How does a small helical protein grip a sheet whose face mixes aromatic rings with polar side chains? It has to cover the rings while finding hydrogen-bond partners for the polar groups it buries. That is the problem posed by this site on a PEPxxWA-CTERM sorting domain-containing protein from Sphingomonas.

The target sequence: MSVRIKCAIAVVGMFATIPQMVRAAEYRVTYSGKITDGSDAGNTFGLFGQNLEGLGLRADLTYTTSVPGTRTSSRTSDEVSGGDAFGTAPVLSSAMFTIGSASFTFSPSYYGDVYTSPDFISAYGYDVLGNSLQTYIVPDSAAPANLQTLFRSTGKGDTGGASTQYSYLVAGNSNIDFNATNVMVAAVPEPATWAMMLAGFTAIGLTLRRRGKRFSPQNGLEALSDKQ

The starting binder, an 81-residue minibinder: SKEQNAKLMKAFAKVNKKFSFMLQEGATEESTEEWEKLVEEFFEIAKDFFDDPEEFEKYKKKLLEFYKKLYKKNQEARAEQ

The two are predicted to dock like this:
């Protein structure tokens, strides 16, 4: 029979990097639906004191699978994790939520984790201040066992949740449960940035030079190909 | 089942929220004990997701090591500021 790791919370072993034959720089889990229960007691979403039931929800979770030494894959599950705590680039680059007319973006630079298995897709992370977000989808159809496998579920029965813990200045924590009507895993289209780099962009304009950060089109391109 | 999957994720959420508080405020004997209880509740649910008890024990050890490292690194970073 099968010996498999089902849990989304496995910490990535430093030894497990699985090359992919076809890949993108980033992938995105998107889901949308309606909140069935919860509260924004922590005012994470800017909705403190409001009844959240029935509000529309959309989430966009953007992640990469190419951070070396942070991926654990098997036939039944796939997980990437990393961040400043482990000396790597962020794996979960952003988690963006839109609830009603409010929006919230979390960027877990200290630690992020994205996991998939047939049972669920999940993500969680922490920033350097100890704030956290966790979110998940339990799809009615089996989710992929690989983070780079495209997926779509529009059937009834998809459910999920999100929870946050933010600093004492924002009282309490926030939790939501929702029914989803659309769940998708897709590759983020190859960035126009790569095409512009290759077209010999005005190097000064496109380095975008975060002050003090050195980026060159050639180094970026070689870093991506080196992961193969 | 879908119900068990959601139960697992909600139990994990409680672990992570308590840990987040410990990162923010610093762990105490009391908060550590509370966190450990939430972890045990999570493990009781998580064990049903493993076919092999030996793999589950490895998973538990790795998860506990992960949280200890994450807490230590956070405290080191705060001390340097």
């Amino acid at each position: 029979m099968s010996v498999r790791i089902k849990c989304a919370i496995a910490v990535v072993g430093m030894f497990a990097t699985i090359p992919q034959m076809v890949r993108a720089a980033e992938y995105r889990v998107t889901y949308s639906g309606k909140i069935t229960d919860g509260s924004d007691a922590g005012n994470t979403f800017g909705l403190f004191g409001q009844n959240l039931e029935g509000l529309g929800l959309r989430a966009d979770l953007t992640y990469t699978t190419s951070v070396p030494g942070t991926r654990t894959s098997s036939r039944t599950s796939d997980e990437v994790s990393g961040g400043d705590a482990f000396g790597t680039a962020p794996v979960l680059s952003s988690a963006m939520f839109t609830i009603g007319s409010a929006s919230f973006t979390f960027s877990p630079s200290y630690y992020g984790d994205v996991y998939t298995s047939p049972d669920f897709i999940s993500a969680y992370g922490y920033d350097v201040l100890g704030n956290s977000l966790q979110t998940y989808i339990v799809p009615d159809s089996a989710a992929p066992a690989n983070l780079q496998t495209l997926f779509r579920s529009t059937g009834k029965g998809d459910t999920g949740g999100a929870s946050t813990q933010y600093s004492y200045l924002v009282a309490g924590n926030s939790n939501i449960d929702f029914n989803a009507t659309n769940v998708m895993v897709a590759a983020v289209p190859e960035p126009a940035t790569w095409a512009m780099m290759l077209a010999g962009f005005t190097a000064i304009g496109l380095t975008l030079r975060r002050r003090g950060k050195r980026f060159s089109p050639q180094n970026g391109l070689e870093a991506l190909s080196d992961k193969q | 089942s879908k119900e068990q999957n959601a139960k697992l994720m909600k139990a994990f959420a409680k672990v992570n929220k308590k840990f987040s508080f410990m990162l923010q405020e610093g762990a105490t004997e009391e908060s550590t004990e509370e966190w450990e209880k939430l972890v045990e509740e999570f493990f009781e649910i998580a064990k049903d997701f493993f076919d092999d008890p030996e793999e589950f024990e490895k998973y538990k050890k790795k998860l506990l090591e992960f949280y200890k490292k994450l807490y230590k690194k956070n405290q080191e970073a705060r001390a340097e500021q």

Structures and outcomes here are all computed, with no laboratory measurement behind them. The binder lays helix 1 across the target's strands, with helix 3 alongside. Each variant makes one edit to the incumbent, the best design so far.

## Asn5 to glutamine

What does an extra methylene do in helix 1? N5Q is predicted to bind far worse. Asn5 hydrogen-bonds to the backbone of the target's Asp119 and packs against Asp119, Phe120 and Val138. Glutamine keeps all but Phe120, while the binder shifts and its Asn16 loses a hydrogen bond to the target's Gln134. The longer amide may disturb how the helix sits.

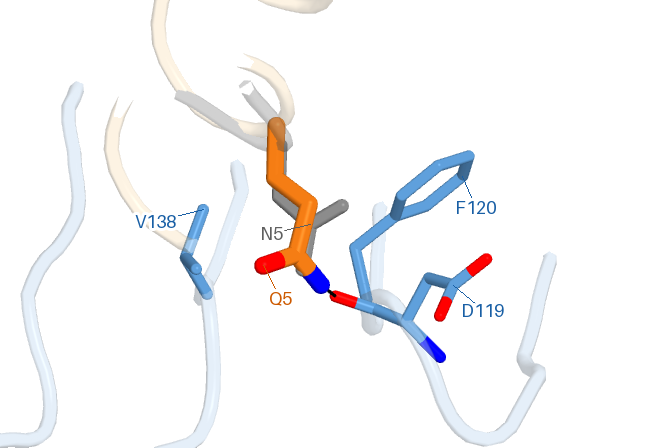
N5Q beside the target's Asp119, Phe120 and Val138, with the old side chain gray, the new one orange and target residues blue. Only one of the repeated predictions is pictured each time, with dashes for its possible hydrogen bonds; the discussion ignores those that don't recur across predictions.

## Gln24 to asparagine

And if an amide is shortened? Q24N is predicted to bind far worse. Gln24, in helix 1, rests on the target's Gly130 and hydrogen-bonds to its backbone and to Asn131. Asparagine may fall short of these partners, but the variant has no reliable placement in which to check.

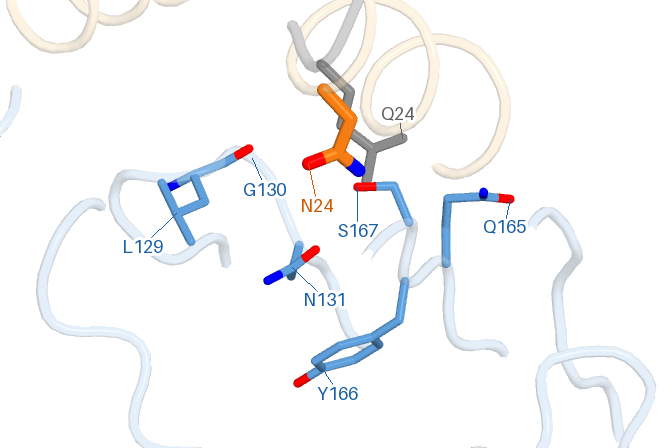
Q24N near the target's Gly130 and Asn131.

## Glu25 to glutamine

What follows from removing a charge in helix 1? E25Q is predicted to bind better and becomes the incumbent. Glu25 only grazes the target's Tyr168, whereas glutamine packs against it. The binder's Leu70 also gains contact with the target's Phe86. A neutral amide gives up water more readily than a carboxylate, which plausibly helps it lie against a ring.

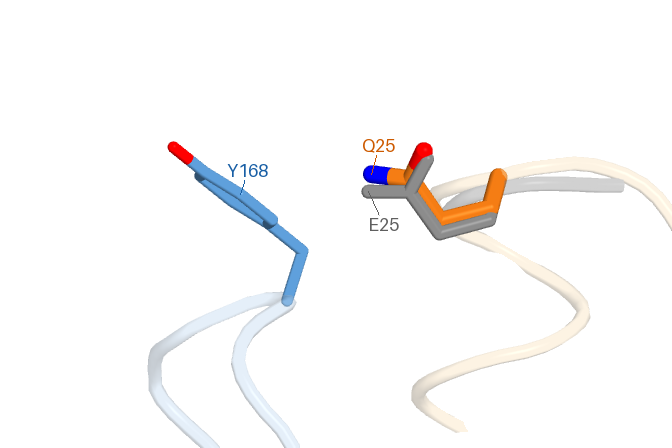
E25Q beside the target's Tyr168.

## Leu70 to valine

How does a smaller hydrophobic residue fare in helix 3? Predicted binding is far worse with L70V. Leucine touches the target's Phe86, Tyr110 and Tyr126. Valine retains Phe86 and a backbone hydrogen bond to Tyr110, but packs on neither tyrosine, and the binder shifts. Leucine's reach seems necessary to span these rings.

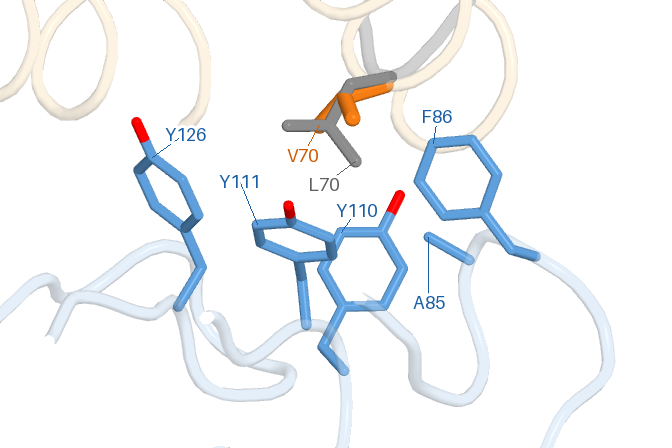
L70V among the target's Phe86, Tyr110 and Tyr126.

## Glu55 to aspartate

What about the same charge on a shorter stem? E55D is predicted to bind worse. Neither residue has a steady target contact from this spot in helix 3, yet the binder moves and its Lys17 leaves the target's Gln165. Local contacts do not explain this, though aspartate's weaker preference for helices might.

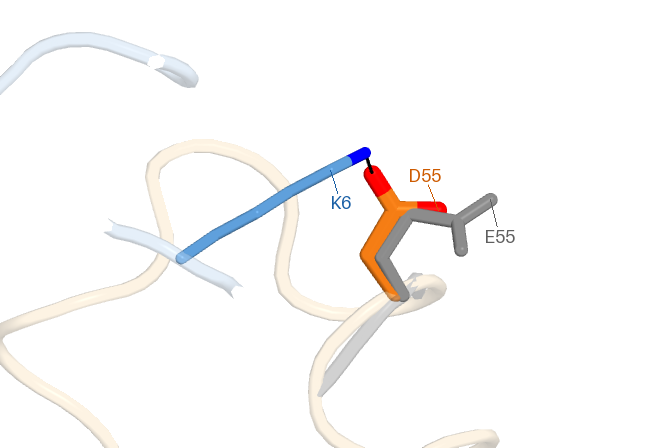
E55D near the target's Lys6, with the old binder laid onto the new pose.

## Leu8 to proline

What happens when proline enters helix 1? The prediction for L8P is worse binding. Leu8 packs against the target's Phe120, while proline has no lasting target contact. The pose moves, and the binder's Asn5 also loses Phe120. Proline lacks the backbone NH that a helix uses, so distortion probably compounds the lost packing.

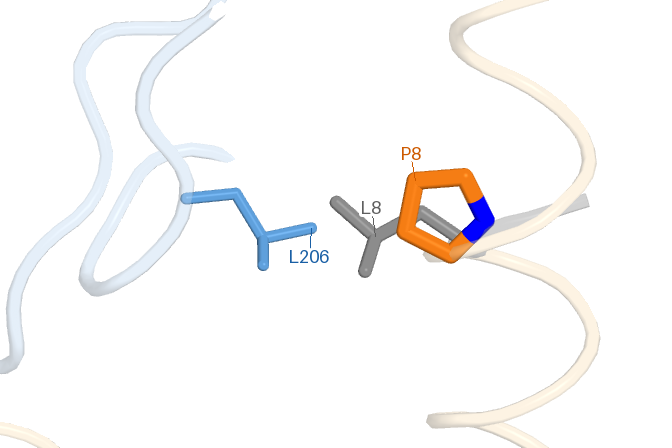
L8P with the target's Leu206, the old binder laid onto the new pose.

## Tyr67 to leucine

What comes of trading a ring for a branched chain? Y67L is predicted to bind far worse. Tyr67, in helix 3, just brushes the target's Tyr126, and leucine makes no steady contact. The binder's Asn16 loses the target's Tyr124, although hydrogen bonds appear elsewhere. These changes hardly explain so large a drop; perhaps the tyrosine supports the binder's own fold.

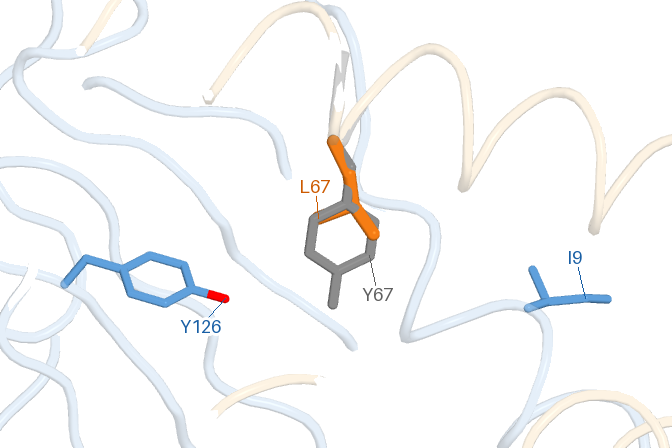
Y67L near the target's Ile9 and Tyr126.

## Asn16 to histidine

How does a polar ring compare with an amide? N16H is predicted to bind worse. Both residues pack from helix 1 against the target's Tyr124 and Tyr126 and hydrogen-bond to Tyr126, and histidine adds a backbone bond there. But the binder shifts, pulling its Lys17 off the target's Gln165 and its Leu70 off Phe86. The bulkier ring may fit locally at the expense of distant packing.

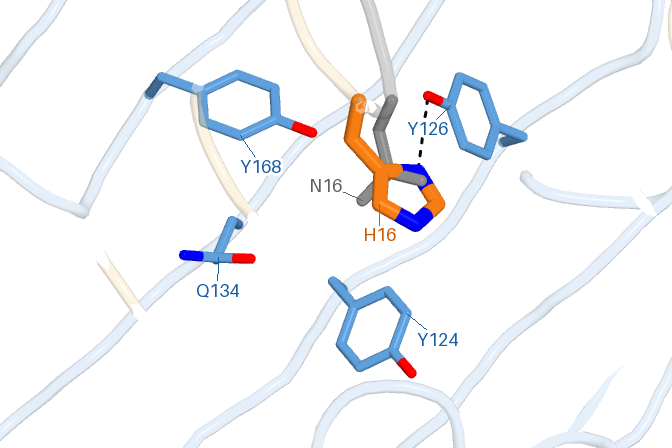
N16H beside the target's Tyr124, Tyr126 and Gln134.

## Lys62 to glycine

What if a side chain disappears altogether? K62G is predicted to bind about the same, so the incumbent stays. Neither residue holds a target contact from helix 3. The pose shifts, but this position appears to contribute little.

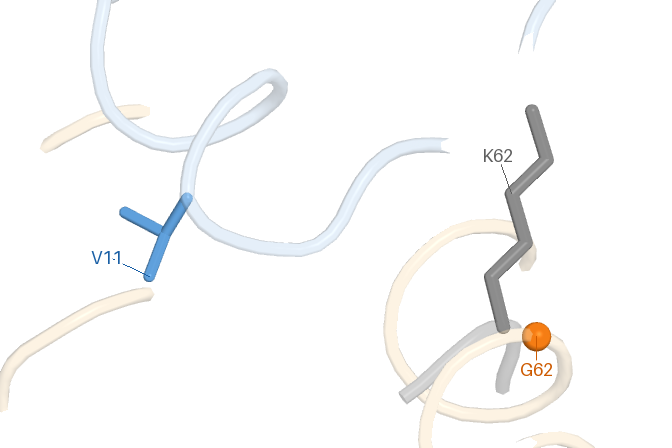
K62G near the target's Val11.

## Asn5 to glutamine, with Gln25

How does N5Q behave now that Gln25 is present? It is predicted to bind worse. Glutamine keeps the target's Val138 but gives up asparagine's contacts with Asp119 and Phe120, including the hydrogen bond, and the binder moves. Again the longer side chain seems a poor fit.

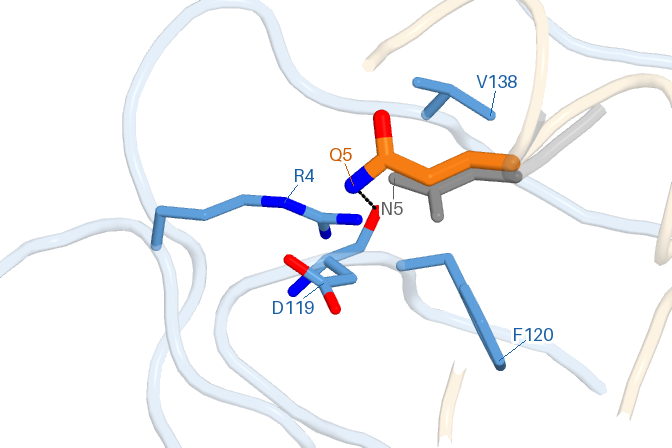
N5Q near the target's Asp119, Phe120 and Val138.

## Phe66 to tryptophan

What does a larger aromatic do in helix 3? With F66W, predicted binding is far worse. Both rings pack against the target's Phe86 and Tyr111. However, the binder shifts, its Asn5 losing the hydrogen bond to the target's Asp119 and its Leu8 losing Phe120. The indole may demand room that helix 1 pays for.

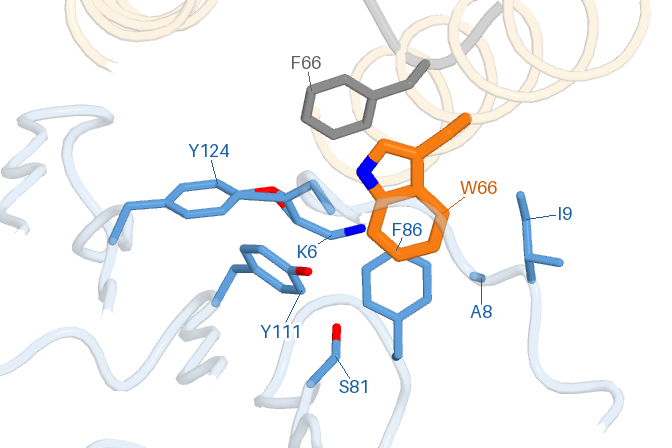
F66W beside the target's Phe86, Tyr111 and Tyr124.

## Ala6 to isoleucine

And more bulk in helix 1? A6I is predicted to bind better, and joins E25Q in the new incumbent. Alanine scarcely reaches the target's Tyr136 and Val138, while isoleucine packs against Thr159. It likely fills spare room, laying hydrocarbon against threonine's partly nonpolar side chain.

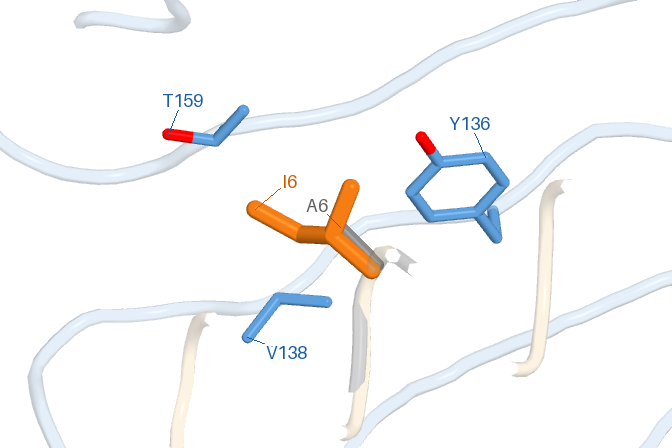
A6I near the target's Tyr136, Val138 and Thr159.

## Asn5 to glutamine, with Ile6

Does a new neighbor change the answer for N5Q? The variant is predicted to bind worse. This time glutamine matches asparagine's packing on the target's Asp119, Phe120 and Val138, and adds a hydrogen bond to Asp119. Yet the binder's Lys2, Phe12 and Phe21 lose contacts with the target's Gly157, Gln134 and Tyr168, respectively. Across these backgrounds, the extra length appears to unsettle the helix even when local contacts survive.

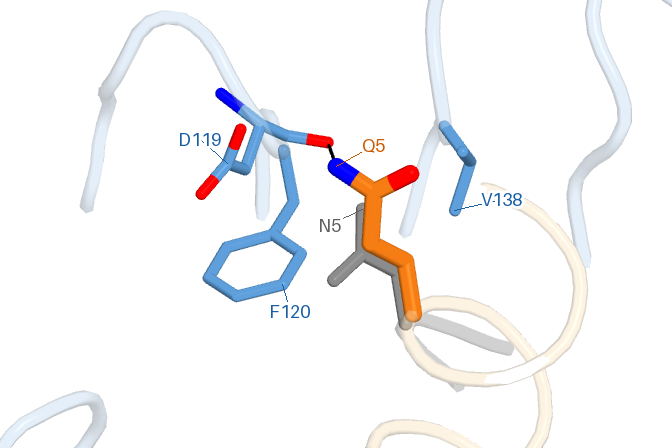
N5Q with the target's Asp119, Phe120 and Val138.

## Phe66 to histidine

What about a smaller, polar ring in helix 3? F66H leaves predicted binding about the same and is not carried forward. Phenylalanine now packs against the target's Phe86, Tyr111 and Tyr124. Histidine keeps the first two and hydrogen-bonds to Tyr124, apparently an even exchange.

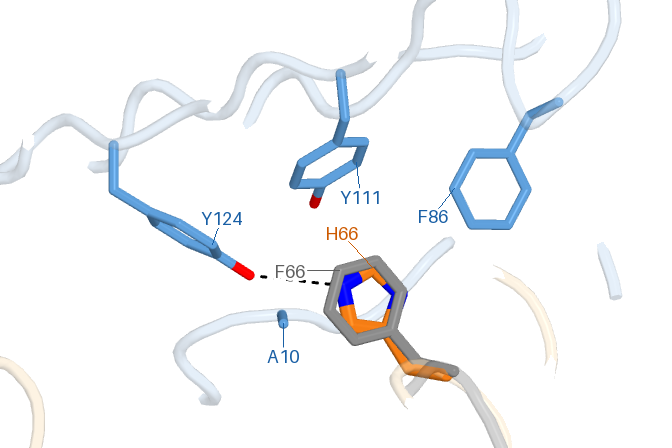
F66H among the target's Phe86, Tyr111 and Tyr124.

## Glu36 to methionine

What does swapping an acid for a hydrophobic chain do in helix 2? E36M is predicted to bind far worse. Glu36 has no steady contact with the target, and the variant cannot be placed with confidence. The interface contacts offer no explanation.

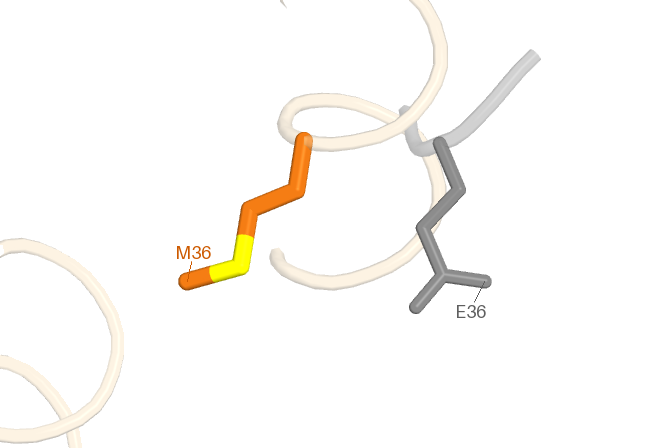
E36M laid onto the earlier design's pose, with no target residue close enough to draw.

## Phe19 to methionine

How does a flexible chain compare with a ring in helix 1? F19M is predicted to bind about as well, leaving the incumbent in place. Both residues pack against the target's Tyr126. Elsewhere, the binder's Ser20 gains a hydrogen bond while its Phe12 and Phe21 lose packing. Nonpolar cover seems sufficient here, aromatic or not.

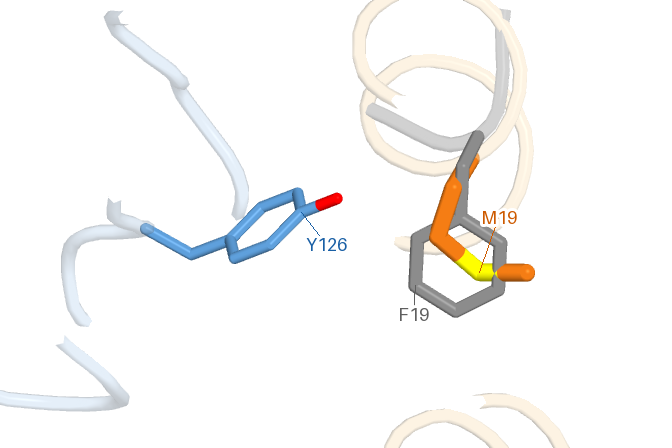
F19M beside the target's Tyr126.

## Phe66 to tryptophan, with Ile6

What does F66W do on the present incumbent? It is predicted to bind worse. Tryptophan retains the target's Phe86 and Tyr111 but loses Tyr124, while the binder's Lys73 gains the target's Ala85. Since histidine is tolerated, size looks like the limit at this position.

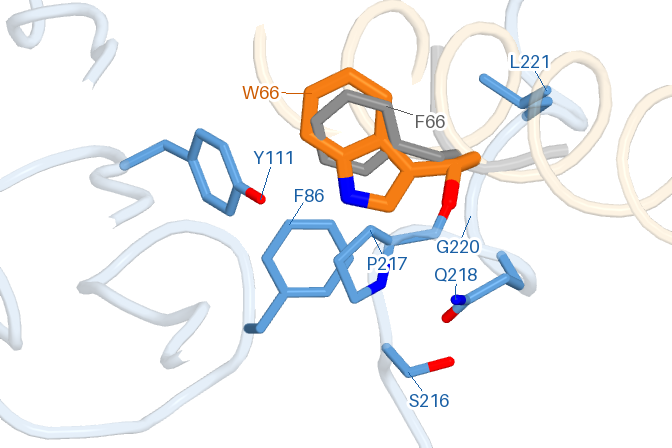
F66W near the target's Phe86 and Tyr111.

## Ser20 to tyrosine

What if a hydroxyl in helix 1 moves out onto a ring? S20Y is predicted to bind far worse. Serine packs against the target's Tyr126 and Gln165 and hydrogen-bonds to Ser132 and the Gly130 backbone. Tyrosine loses those bonds, touches Gly130 and Gln165, and bonds to the Ser167 backbone, with the binder in a different pose. The ring is probably too large for serine's niche.

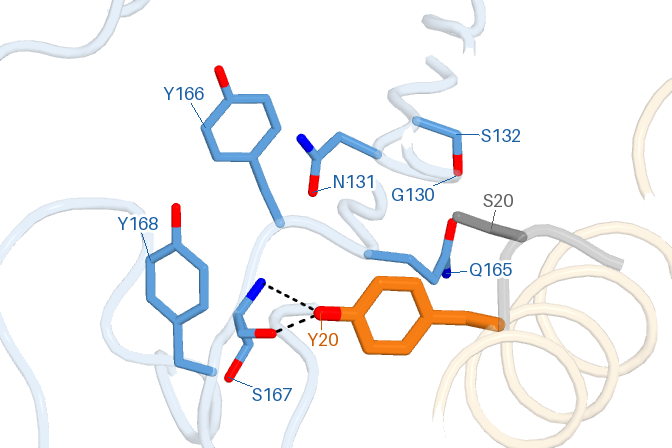
S20Y near the target's Gly130, Ser132, Gln165 and Ser167.

## What this target wants

The best design carries E25Q and A6I, and is predicted to bind better than the start, with a confidently modelled interface.

Its sequence: SKEQNIKLMKAFAKVNKKFSFMLQQGATEESTEEWEKLVEEFFEIAKDFFDDPEEFEKYKKKLLEFYKKLYKKNQEARAEQ

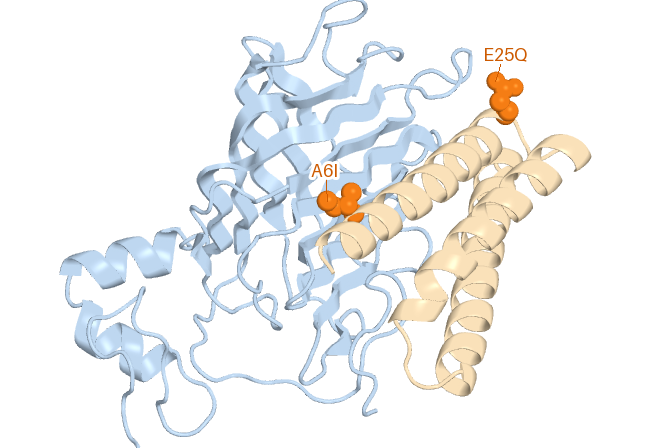
The final complex, with the target pale blue, the binder pale orange and the side chains that differ from the start as orange spheres.

Along helix 1, the predictions favor compact polar residues at Asn5, Asn16 and Ser20, and glutamine's reach at Gln24. They favor nonpolar packing from Ile6 on the target's Thr159 and from Leu8 on its Phe120, phenylalanine or methionine at 19 over its Tyr126, and neutral Gln25 against its Tyr168. The binder's Lys2 and Lys10 form modelled salt bridges to the target's Asp140 and Asp177, though neither lysine is tested.

In helix 3, the predictions favor Leu70 spanning the target's aromatic rings, and a modest ring, phenylalanine or histidine, at 66. They argue against enlarging binder positions 5, 16, 20 and 66, shortening 24 or 70, and putting proline at 8. They also favor keeping Glu36, Glu55 and Tyr67, so slight contact with the target is no guarantee that a residue is free to change.